# Fitting an antibody Fv to the helix and strands of a DUF1292 domain

The site on this target, a DUF1292 domain-containing protein from Chitinophaga, posed a problem of mixed chemistry. A helix presented acidic and hydrophobic side chains together and led into a terminal methionine, while nearby strands offered an aromatic ring and polar amides. A binder had to cover the nonpolar surfaces without leaving charges or hydrogen-bonding groups buried and unpaired.

Target sequence: MQRKTIYINYNGENTQVDVEDTGTERSFLVYIAGDEGHLNISVKTDSEGNENWYEGEQATPRAKEIGELIELATM

Starting Fv: VH: EVQLVQSGAEVKEPGSSVKVSCKASGGTFSNLAISWVRQAPGQGLEWMGVILVSKGITNYAQKFQGRVTITADESTTTVYMELSSLRSDDTALYYCARINRVEDDDDYAFAIFDPWGQGTLVTVSS VL: AIRMTQSPSSLSASVGDRVTITCRASQSVLSYLNWYQQKPGKAPKVLIYGASSLQSGVPSRFSGSGSGTDFTLTISRLQPEDFATYYCQQTLTVPPSFGGGTKVEIK

Folding the sequences together gives this model.
């Protein structure tokens, strides 16, 4: 497993993101400032070709916001 | 090979809006990430926002949130920046720039702004 | 946003001088630091990326060093064409903030 670290500005805080390359799905460990542990963020493509961002198994507005910051950081 | 050509200079009244175009050629338009950066006379560079064309994802500097909108038109390979509620301190040279990724000797990738458009002077009369 | 502070804001030097410009970040940007040169009437052009990597086509008298919060651009032998304003830029996070610039004037 290759790990890469990127950084995003989430809620005004410099936030570490570890990229997990599992080969089939883009997933990320997001370390929210002030929180213990991490969020599991992933992106999946649906049958219409749309990308949807998940925190764990749930597509949430927070996951979408974090996902957009990740896309900008990796552009 | 990517080139960015911007629309011409504009003179605007306070309270109005301006929409500056940035036409891209070379490369694949949908793969572009385009930032807008302005520079007031005699001042430094100020980042305004970015668009990731393929996904329509935008991000704006806090100072401009609510006044700036960046859009892309695939059919004309043109990115637009619109700034509303203009005031005299919005007088500046407005640049578009492509965010490109380059690798160092150790194969780490870094984002740079290259190329830049030629700049568009927007003057807000007082 | 990460604030970038350049110093000095301006300097004067003679052709042949060694010139040093510094950039300090309000928090670590690791090595995600670029240097740009801007001549009057022109768009900025990248000189250095990743703190120390020289962009293709840039003369070897330009060099960059540093990591974390403190960075330096050095011109080892100033030439007449180096009259310009220089900007640092962090690219660790969005917004990718610029320093305030350093104007280099040739005596």
């Amino acid at each position: 497993m290759q790990r890469k670290t990127i950084y995003i500005n989430y809620n005004g805080e410099n936030t570490q993101v570890d990229v997990e390359d599992t080969g089939t799905e883009r997933s990320f460990l997001v370390y929210i400032a002030g929180d213990e542990g991490h969020l599991n963020i992933s992106v999946k493509t649906d049958s219409e070709g749309n990308e949807n961002w998940y925190e764990g198994e749930q597509a949430t507005p927070r996951a979408k916001e974090i996902g957009e910051l990740i896309e900008l950081a990796t552009m | 090979e990517v080139q960015l050509v911007q629309s011409g200079a504009e003179v605007k009244e306070p309270g109005s809006s301006v929409k500056v175009s940035c036409k891209a050629s070379g490369g694949t338009f949908s793969n572009l990430a385009i930032s807008w950066v302005r520079q007031a006379p005699g001042q430094g560079l100020e980042w305004m926002g970015v668009i990731l064309v393929s996904k329509g994802i935008t991000n704006y500097a806090q100072k401009f949130q609510g006044r700036v909108t960046i859009t892309a038109d695939e059919s004309t390979t043109t990115v637009y920046m619109e700034l509303s509620s203009l005031r005299s301190d919005d007088t500046a040279l407005y640049y578009c720039a492509r965010i490109n990724r380059v690798e160092d000797d150790d194969d780490y990738a870094f984002a740079i702004f290259d190329p830049w458009g030629q700049g568009t002077l927007v003057t807000v009369s007082s | 946003a990460i604030r970038m502070t350049q110093s000095p804001s301006s300097l004067s030097a003679s052709v042949g001088d060694r010139v040093t410009i510094t950039c300090r970040a309000s928090q670590s940007v690791l090595s995600y630091l670029n240097w740009y040169q801007q001549k009057p009437g022109k768009a900025p052009k990248v000189l250095i990326y990743g703190a120390s990597s020289l962009q293709s086509g840039v003369p070897s008298r330009f060099s960059g060093s540093g990591s974390g919060t403190d960075f330096t651009l050095t011109i080892s032998r100033l030439q007449p064409e180096d009259f310009a304003t220089y900007y640092c830029q962090q690219t660790l996070t969005v917004p990718p903030s610029f320093g305030g610039g350093t104007k280099v004037e040739i005596k």

Every structure here was predicted, and every binding outcome was inferred from those predictions rather than measured. Binder residues carry H: for the heavy chain or L: for the light chain, and target residues have no prefix. Numbering is sequential along each chain.

In the starting model, H:A33, H:L52, H:I99 and H:R101 gathered around M75. CDR-H2 lay along the helix, and the light chain met the strand bearing Y7 and I8.

## L:L30→S / L:P95→S

Predicted affinity decreased sharply with these two serines. In CDR-L1, L:L30 had rested against Y7, and in CDR-L3, L:P95 had grazed N9. Neither serine kept a stable contact. The binder shifted, bringing L:V94 against L72 and A73, while L:T93 left Y7 and H:K55 lost its packing against E71. Less hydrophobic cover for the tyrosine and a looser CDR-L3 were both plausible causes. The starting design was kept.

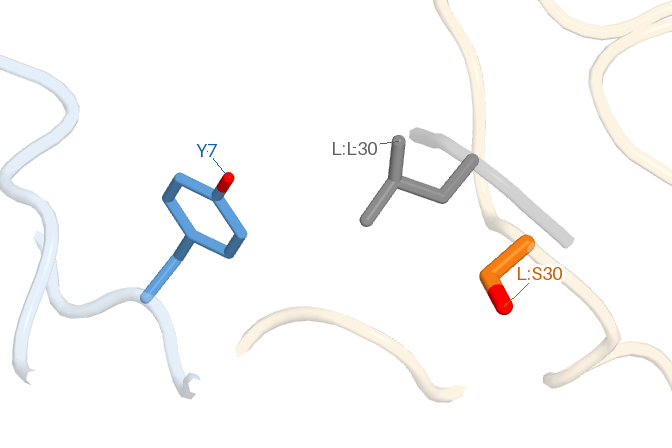
L:L30→S beside Y7, with the old side chain gray, the new one orange and the target's residues blue. The close-ups each come from a single predicted structure, whose polar contacts are dashed; the text follows the consensus of the predictions, so the two can differ.

## H:K55→N / H:I57→V / L:Q27→K / L:S28→D

This mutant was far inferior to the starting design by the score. In CDR-H2, H:K55 had formed salt bridges with E51 and E71, despite the like charge of R26 nearby, and H:I57 had lain across E68, E71 and L72. The two CDR-L1 residues had only brushed N14.

The mutant could not be placed reliably on the target, so its contacts were unknown. Removing the positive charge and shortening the isoleucine may have weakened the hold on the helix, though no swap was isolated. None was kept.

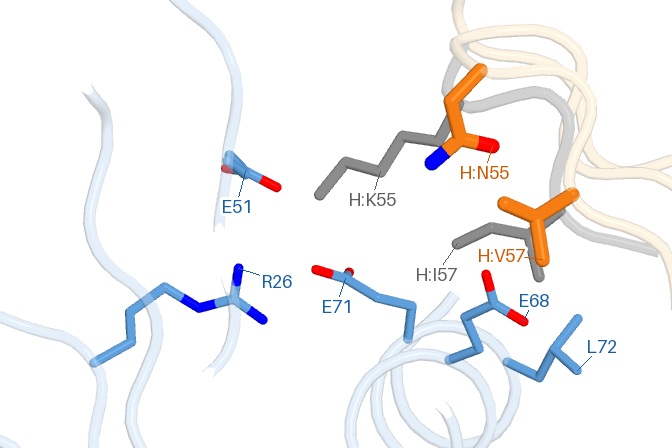
H:K55→N / H:I57→V, overlaid on the earlier design's pose, with R26, E51, E68, E71 and L72.

## L:L30→I

Isoleucine at this CDR-L1 position was predicted to be harmless, with no advantage. It lay against Y7 as leucine had, suggesting that the ring accepted either branching pattern in a hydrophobic side chain of this size. The starting design remained the best so far.

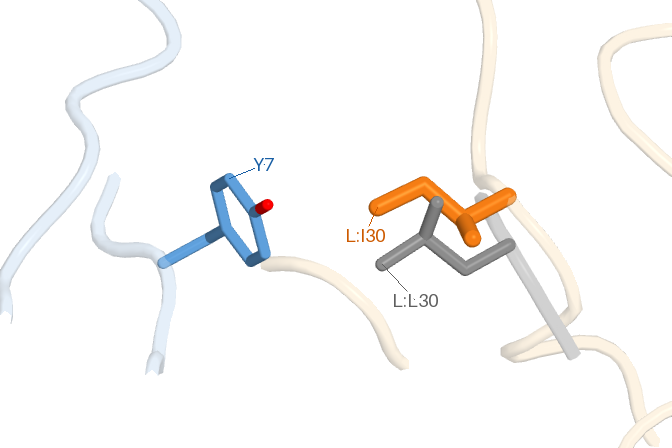
L:L30→I next to the target's Y7.

## L:P95→D

Aspartate in place of this CDR-L3 proline was expected to hurt badly. It turned a marginal contact with N9 into packing and a hydrogen bond. However, L:T93 came away from Y7 and I8, while L:V94 settled against L72 and A73. Proline restricts the backbone, so its removal may have let the loop rearrange at a cost greater than the new bond repaid. The swap was dropped.

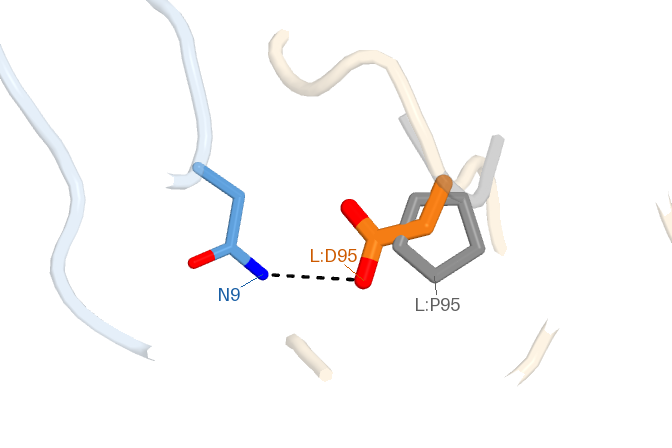
L:P95→D next to the target's N9.

## H:V102→I

Predicted affinity increased when this CDR-H3 valine became isoleucine. Neither residue made a lasting contact with the target, so the contacts did not explain the gain. The mutant became the best design so far, and H:I102 was carried forward.

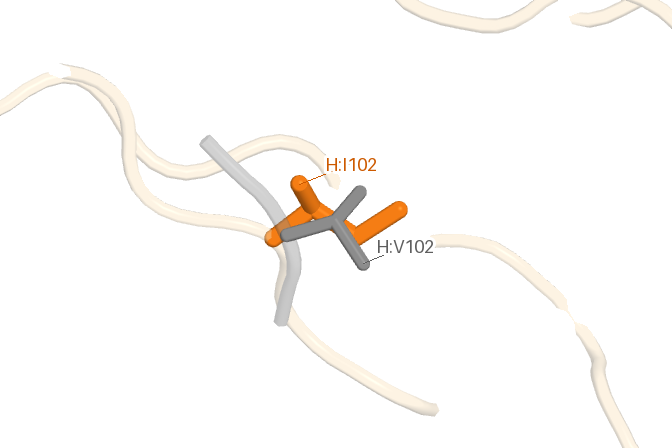
H:V102→I, with no target residue close enough to be drawn.

## H:V50→R / H:L52→F / H:D107→E / L:L92→I

Together these swaps were predicted to be very harmful. H:V50 had sat at the fringe of L72 and M75, H:L52 against E71 and M75, H:D107 just within reach of K4, and L:L92 against Y7. No dependable model of the new complex emerged. A long, charged arginine and a bulky phenylalanine could have crowded the hydrophobic end of the helix, but the other swaps may also have contributed. All were discarded.

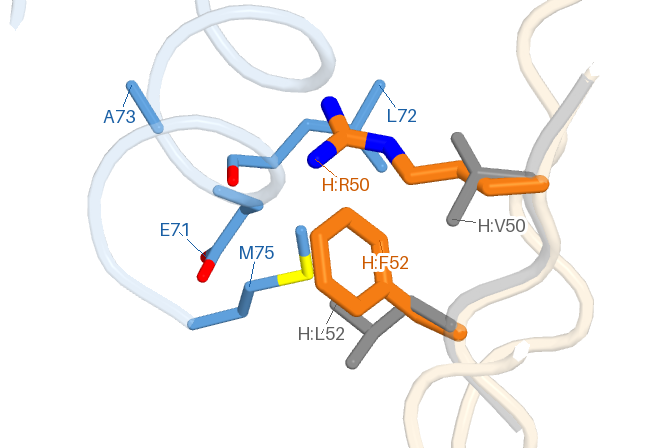
H:V50→R / H:L52→F, overlaid on the earlier design's pose, with E71, L72, A73 and M75.

## H:K55→N / H:R101→D

This pair brought a large decrease in predicted affinity and was not kept. H:K55 had paired with E51 and E71. In CDR-H3, H:R101 had leaned on M75 and hydrogen-bonded to the backbone of A73 and M75. The mutant's placement was too uncertain for contacts to be assigned. Asparagine cannot form salt bridges, and a charged aspartate cannot donate hydrogen bonds to backbone carbonyls, so either swap could have been responsible.

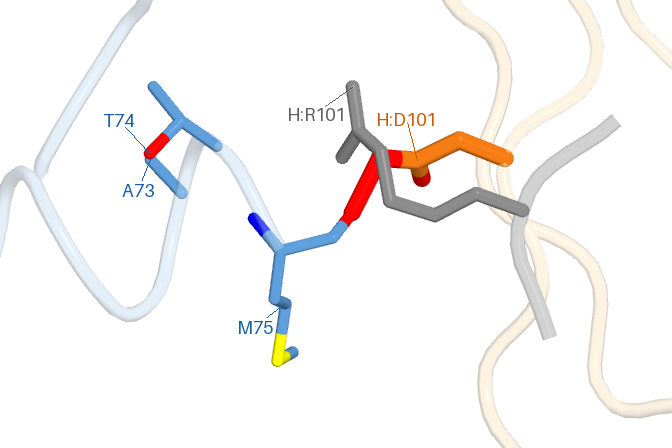
H:R101→D with the target's A73, T74 and M75.

## H:A33→P / H:R101→S / H:D107→N / L:L30→I

By the score, this combination was far inferior to the best design so far, which stayed in place. H:P33 in CDR-H1 still met M75, L:I30 still met Y7, and H:L52 gained contact with L72. The short H:S101, however, lost arginine's backbone hydrogen bonds and scarcely reached M75, while H:N107 gave up a faint contact with K4.

A weaker hold on the target's terminal residues was a reasonable explanation, although proline might also have strained CDR-H1. L:L30→I was the least likely cause, having been neutral alone.

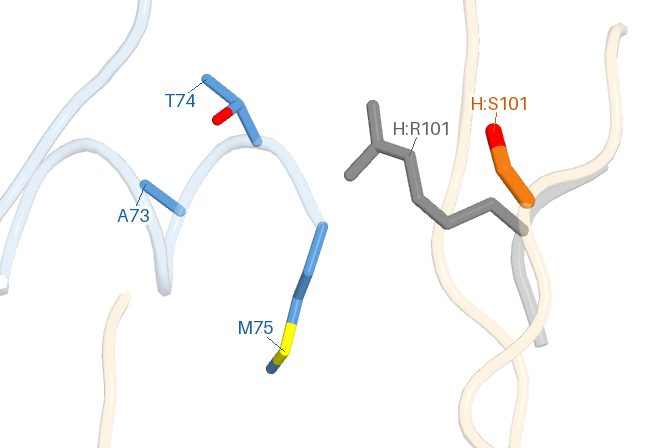
H:R101→S with the target's A73, T74 and M75.

## L:P95→D with H:I102 in place

On this background, the aspartate was again predicted to be very harmful. The same exchange appeared: L:D95 packed against N9 and hydrogen-bonded to it, L:V94 reached L72 and A73, and L:T93 lost Y7 and I8. The repeat supported the inference that a polar contact could not compensate for disturbed packing on the strand. Proline stayed.

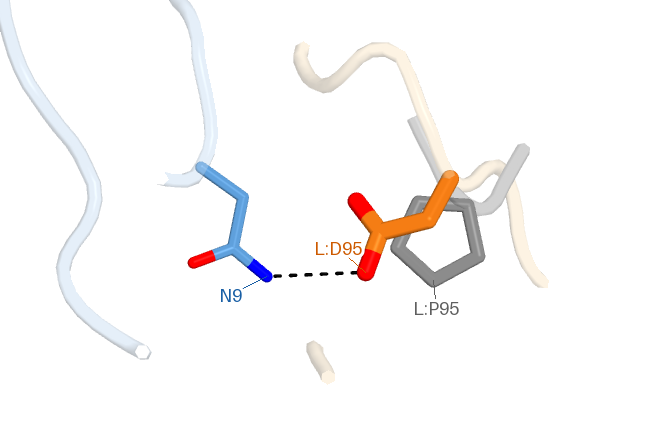
L:P95→D shown with the target's N9.

## H:L52→F / H:R101→L / H:D107→N / L:L92→I

These four swaps were expected to hurt severely. They altered the residues that had met E71 and M75 (H:L52), bonded to the terminal backbone (H:R101), skimmed K4 (H:D107) and covered Y7 (L:L92). The prediction gave no trustworthy binding orientation. Leucine lacks arginine's hydrogen-bond donors, which may have mattered. H:L52→F and L:L92→I had also appeared together in an earlier unfavorable mutant, but their effects were never separated. Nothing was carried forward.

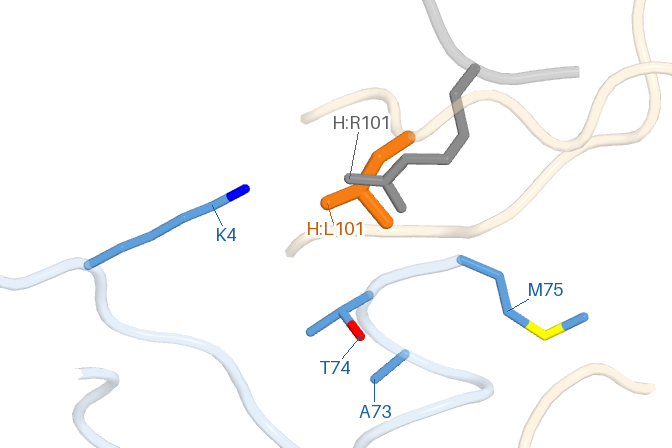
H:R101→L with the target's K4, A73, T74 and M75.

## H:I99→V / H:F110→Y

Predicted affinity was essentially unchanged by these CDR-H3 swaps. The smaller H:V99 still reached M75, and neither aromatic residue at H:110 engaged the target consistently. Both changes were conservative and left the methionine covered, which probably explained the tolerance. The pair was not adopted.

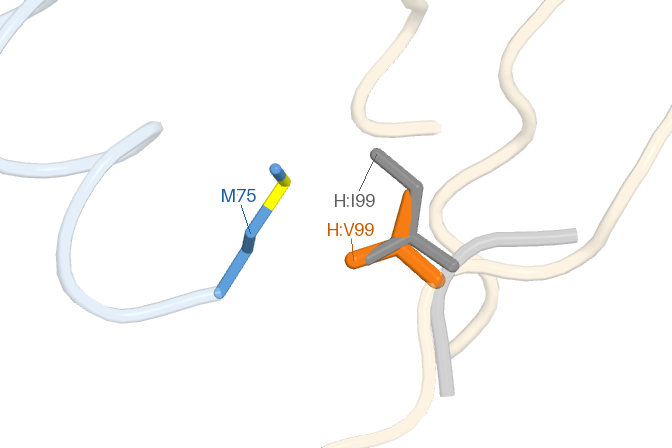
H:I99→V next to the target's M75.

## L:L30→I with H:I102 in place

The isoleucine was once more expected neither to help nor to hurt. It took over leucine's contact with Y7, again suggesting that the two were interchangeable here. The best design so far retained L:L30.

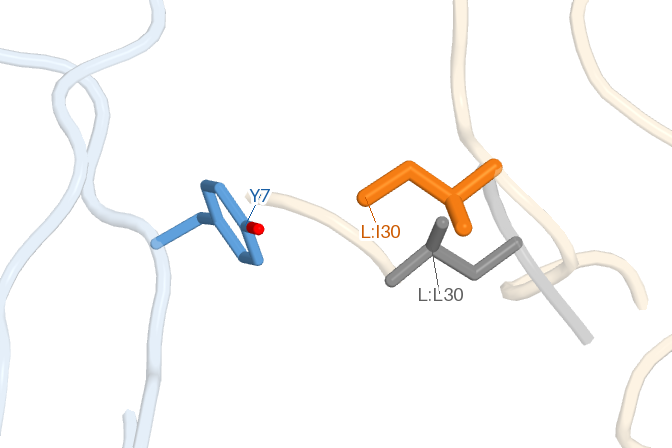
L:L30→I shown with the target's Y7.

## H:A111→F / L:P96→T

This mutant was superior by the score, and both swaps were carried forward. In CDR-H3, H:A111 had made no stable contact, whereas phenylalanine reached M75, and H:R101 stopped packing against that residue. Neither proline nor threonine at L:96 held a target contact, but the neighboring L:P95 now sat against N9.

Aromatic rings pair well with methionine's polarizable sulfur, making H:F111 an attractive explanation. An adjustment of CDR-L3 could also have contributed, so the gain belonged to the pair.

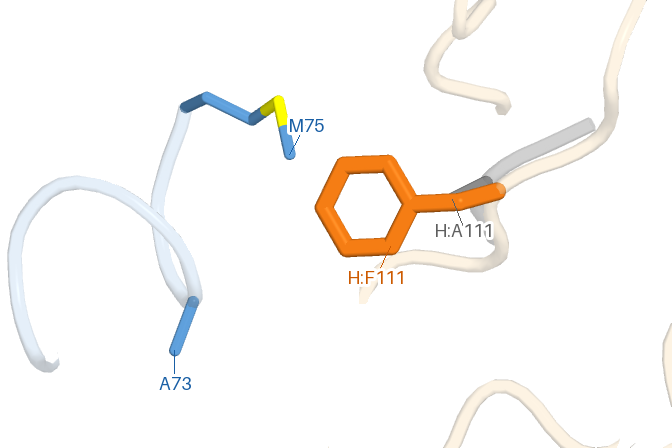
H:A111→F with the target's A73 and M75.

## H:R101→S / H:D107→P

These CDR-H3 swaps were predicted to be harmless but brought no gain, and were not kept. In the best design so far, H:R101 had hydrogen-bonded to the backbone of T74 while lying near the positive K4, and H:D107 had brushed K4 and T5. Neither replacement maintained a contact. H:F110 gained packing against A73, and H:L52 lost it against E71.

H:R101→S had earlier been part of a much poorer mutant. Arginine may have mattered less once H:F111 covered M75, and removing it may have relieved repulsion from K4. The accompanying swaps differed too, leaving that reading uncertain.

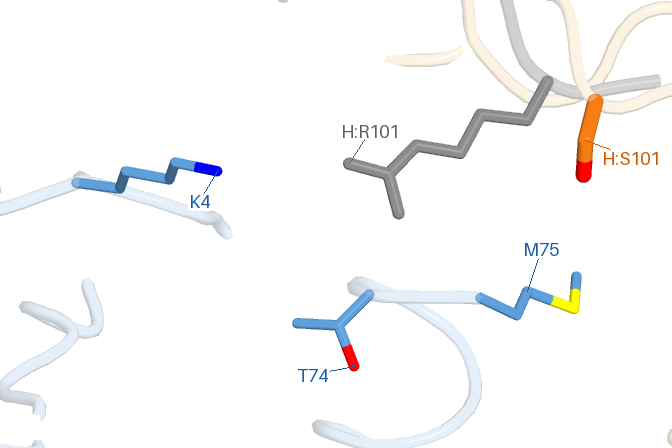
H:R101→S with the target's K4, T74 and M75.

## H:T58→W / L:L92→F

With these two aromatic replacements, predicted affinity decreased steeply. H:T58 in CDR-H2 had been at the edge of L72, and L:L92 in CDR-L3 had rested on Y7. The mutant had no reliably modelled position on the target. Either ring might have been too bulky for its surroundings, and neither was retained.

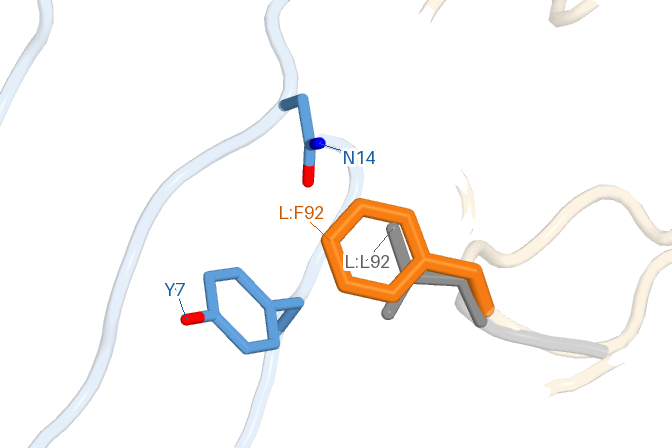
L:L92→F, overlaid on the earlier design's pose, with Y7 and N14.

## H:E103→D / H:F110→Y / L:L30→I / L:P95→D

This combination was predicted to be helpful, and all four swaps entered the best design so far. The two CDR-H3 positions had no persistent target contact before or after, although the nearby H:D107 gained a hydrogen bond to Q2. L:I30 preserved the contact with Y7. L:D95 kept proline's packing against N9 and added a hydrogen bond.

Unlike the earlier L:P95→D mutants, this one left L:T93 on Y7 and I8. The adjacent L:T96, acquired in the meantime, may have allowed the loop to accommodate aspartate without leaving the strand. Aspartate was not tested alone on this background, however, so it could not be credited with the improvement.

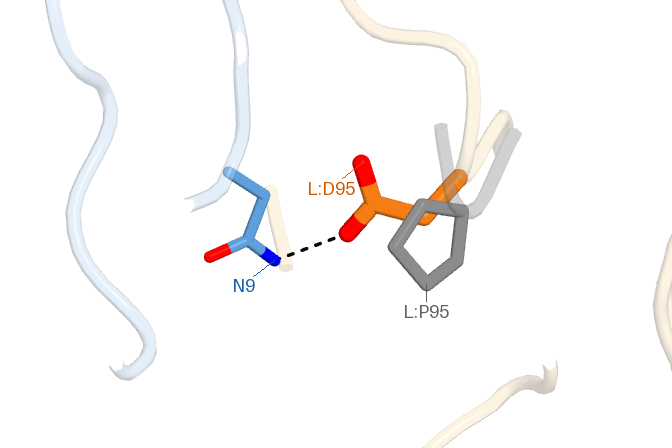
L:P95→D beside the target's N9.

## L:T93→L

Leucine at this CDR-L3 position left the design about level by the score. It contacted Y7 and I8 as threonine had, and L:V94 gained contact with A73. The position appeared to depend more on packing than on threonine's hydroxyl, with no evident reward for extra hydrophobic bulk. Threonine was retained.

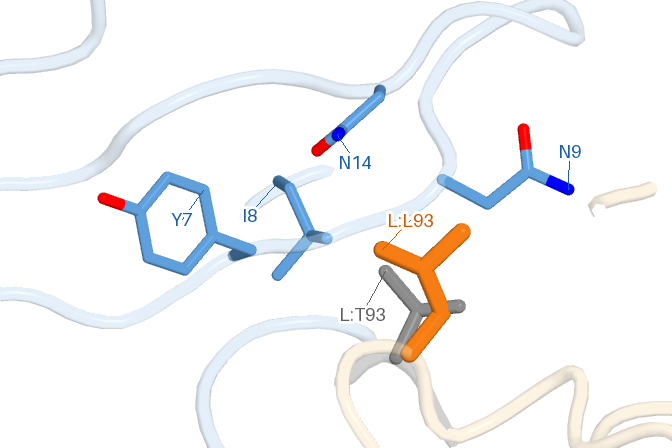
L:T93→L with the target's Y7, I8, N9 and N14.

## L:L92→F

On its own, this phenylalanine was expected to hurt greatly. It kept leucine's contact with Y7 and extended to N14, while H:L52 gained M75 and L:V94 gained A73. Against that, L:T93 lost Y7 and I8, and L:D95 no longer packed against N9. The larger, rigid ring probably displaced its CDR-L3 neighbors from the strand. The same swap could have contributed to the poor result with H:T58→W. Leucine stayed.

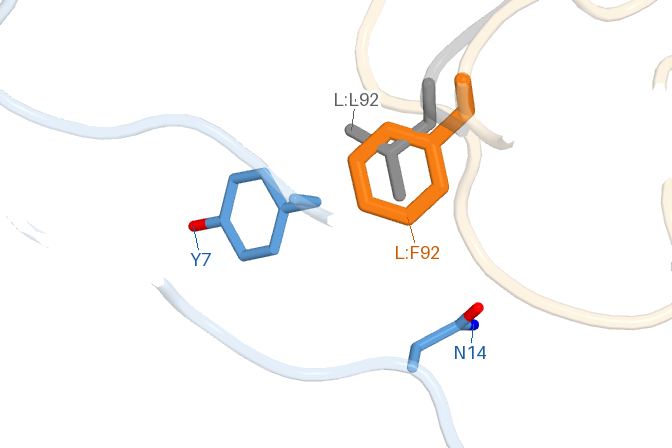
L:L92→F with the target's Y7 and N14.

## The resulting design

The best design overall carried H:V102→I / H:E103→D / H:F110→Y / H:A111→F / L:L30→I / L:P95→D / L:P96→T. It was far superior to the start by the score, and its interface was predicted with confidence.

Final Fv: VH: EVQLVQSGAEVKEPGSSVKVSCKASGGTFSNLAISWVRQAPGQGLEWMGVILVSKGITNYAQKFQGRVTITADESTTTVYMELSSLRSDDTALYYCARINRIDDDDDYAYFIFDPWGQGTLVTVSS VL: AIRMTQSPSSLSASVGDRVTITCRASQSVISYLNWYQQKPGKAPKVLIYGASSLQSGVPSRFSGSGSGTDFTLTISRLQPEDFATYYCQQTLTVDTSFGGGTKVEIK

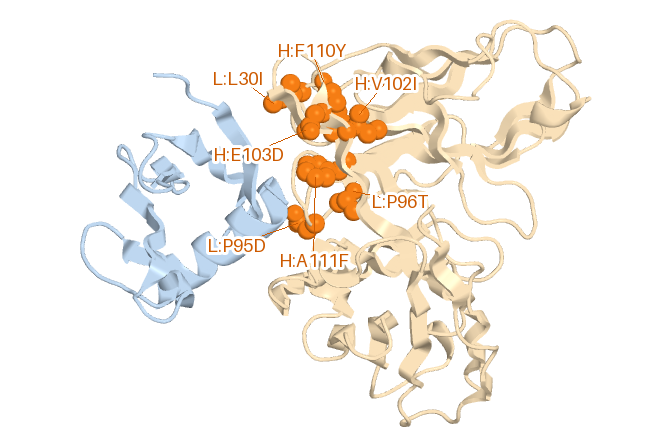
The whole final complex, with the target pale blue, the binder pale orange and the side chains that differ from the start as orange spheres.

## What the predictions favored

At the helix, the predictions favored a positive charge at H:55 facing E51 and E71, aliphatic side chains at H:52 and H:57, and H:N59 and L:V94 against L72. Mutants that removed the lysine or added bulk to CDR-H2 all fared much worse, although each carried other swaps.

Around M75, the preferred arrangement was a hydrophobic enclosure made of the small H:A33, isoleucine or valine at H:99, and the aromatic H:F111. H:R101 supplied hydrogen bonds to the target's backbone, and its replacement was tolerated only in a mutant that already had that phenylalanine.

On the strand, Y7 was best served by leucine or isoleucine at L:30 and by leucine rather than phenylalanine at L:92, with threonine or leucine at L:93 covering both Y7 and I8. Aspartate at L:95 offered N9 a hydrogen bond, but belonged to an improved design only when that neighboring packing survived. The clearest thing to avoid was pulling L:T93 away from Y7: every mutant modelled that way had much lower predicted affinity, whatever contacts it gained elsewhere.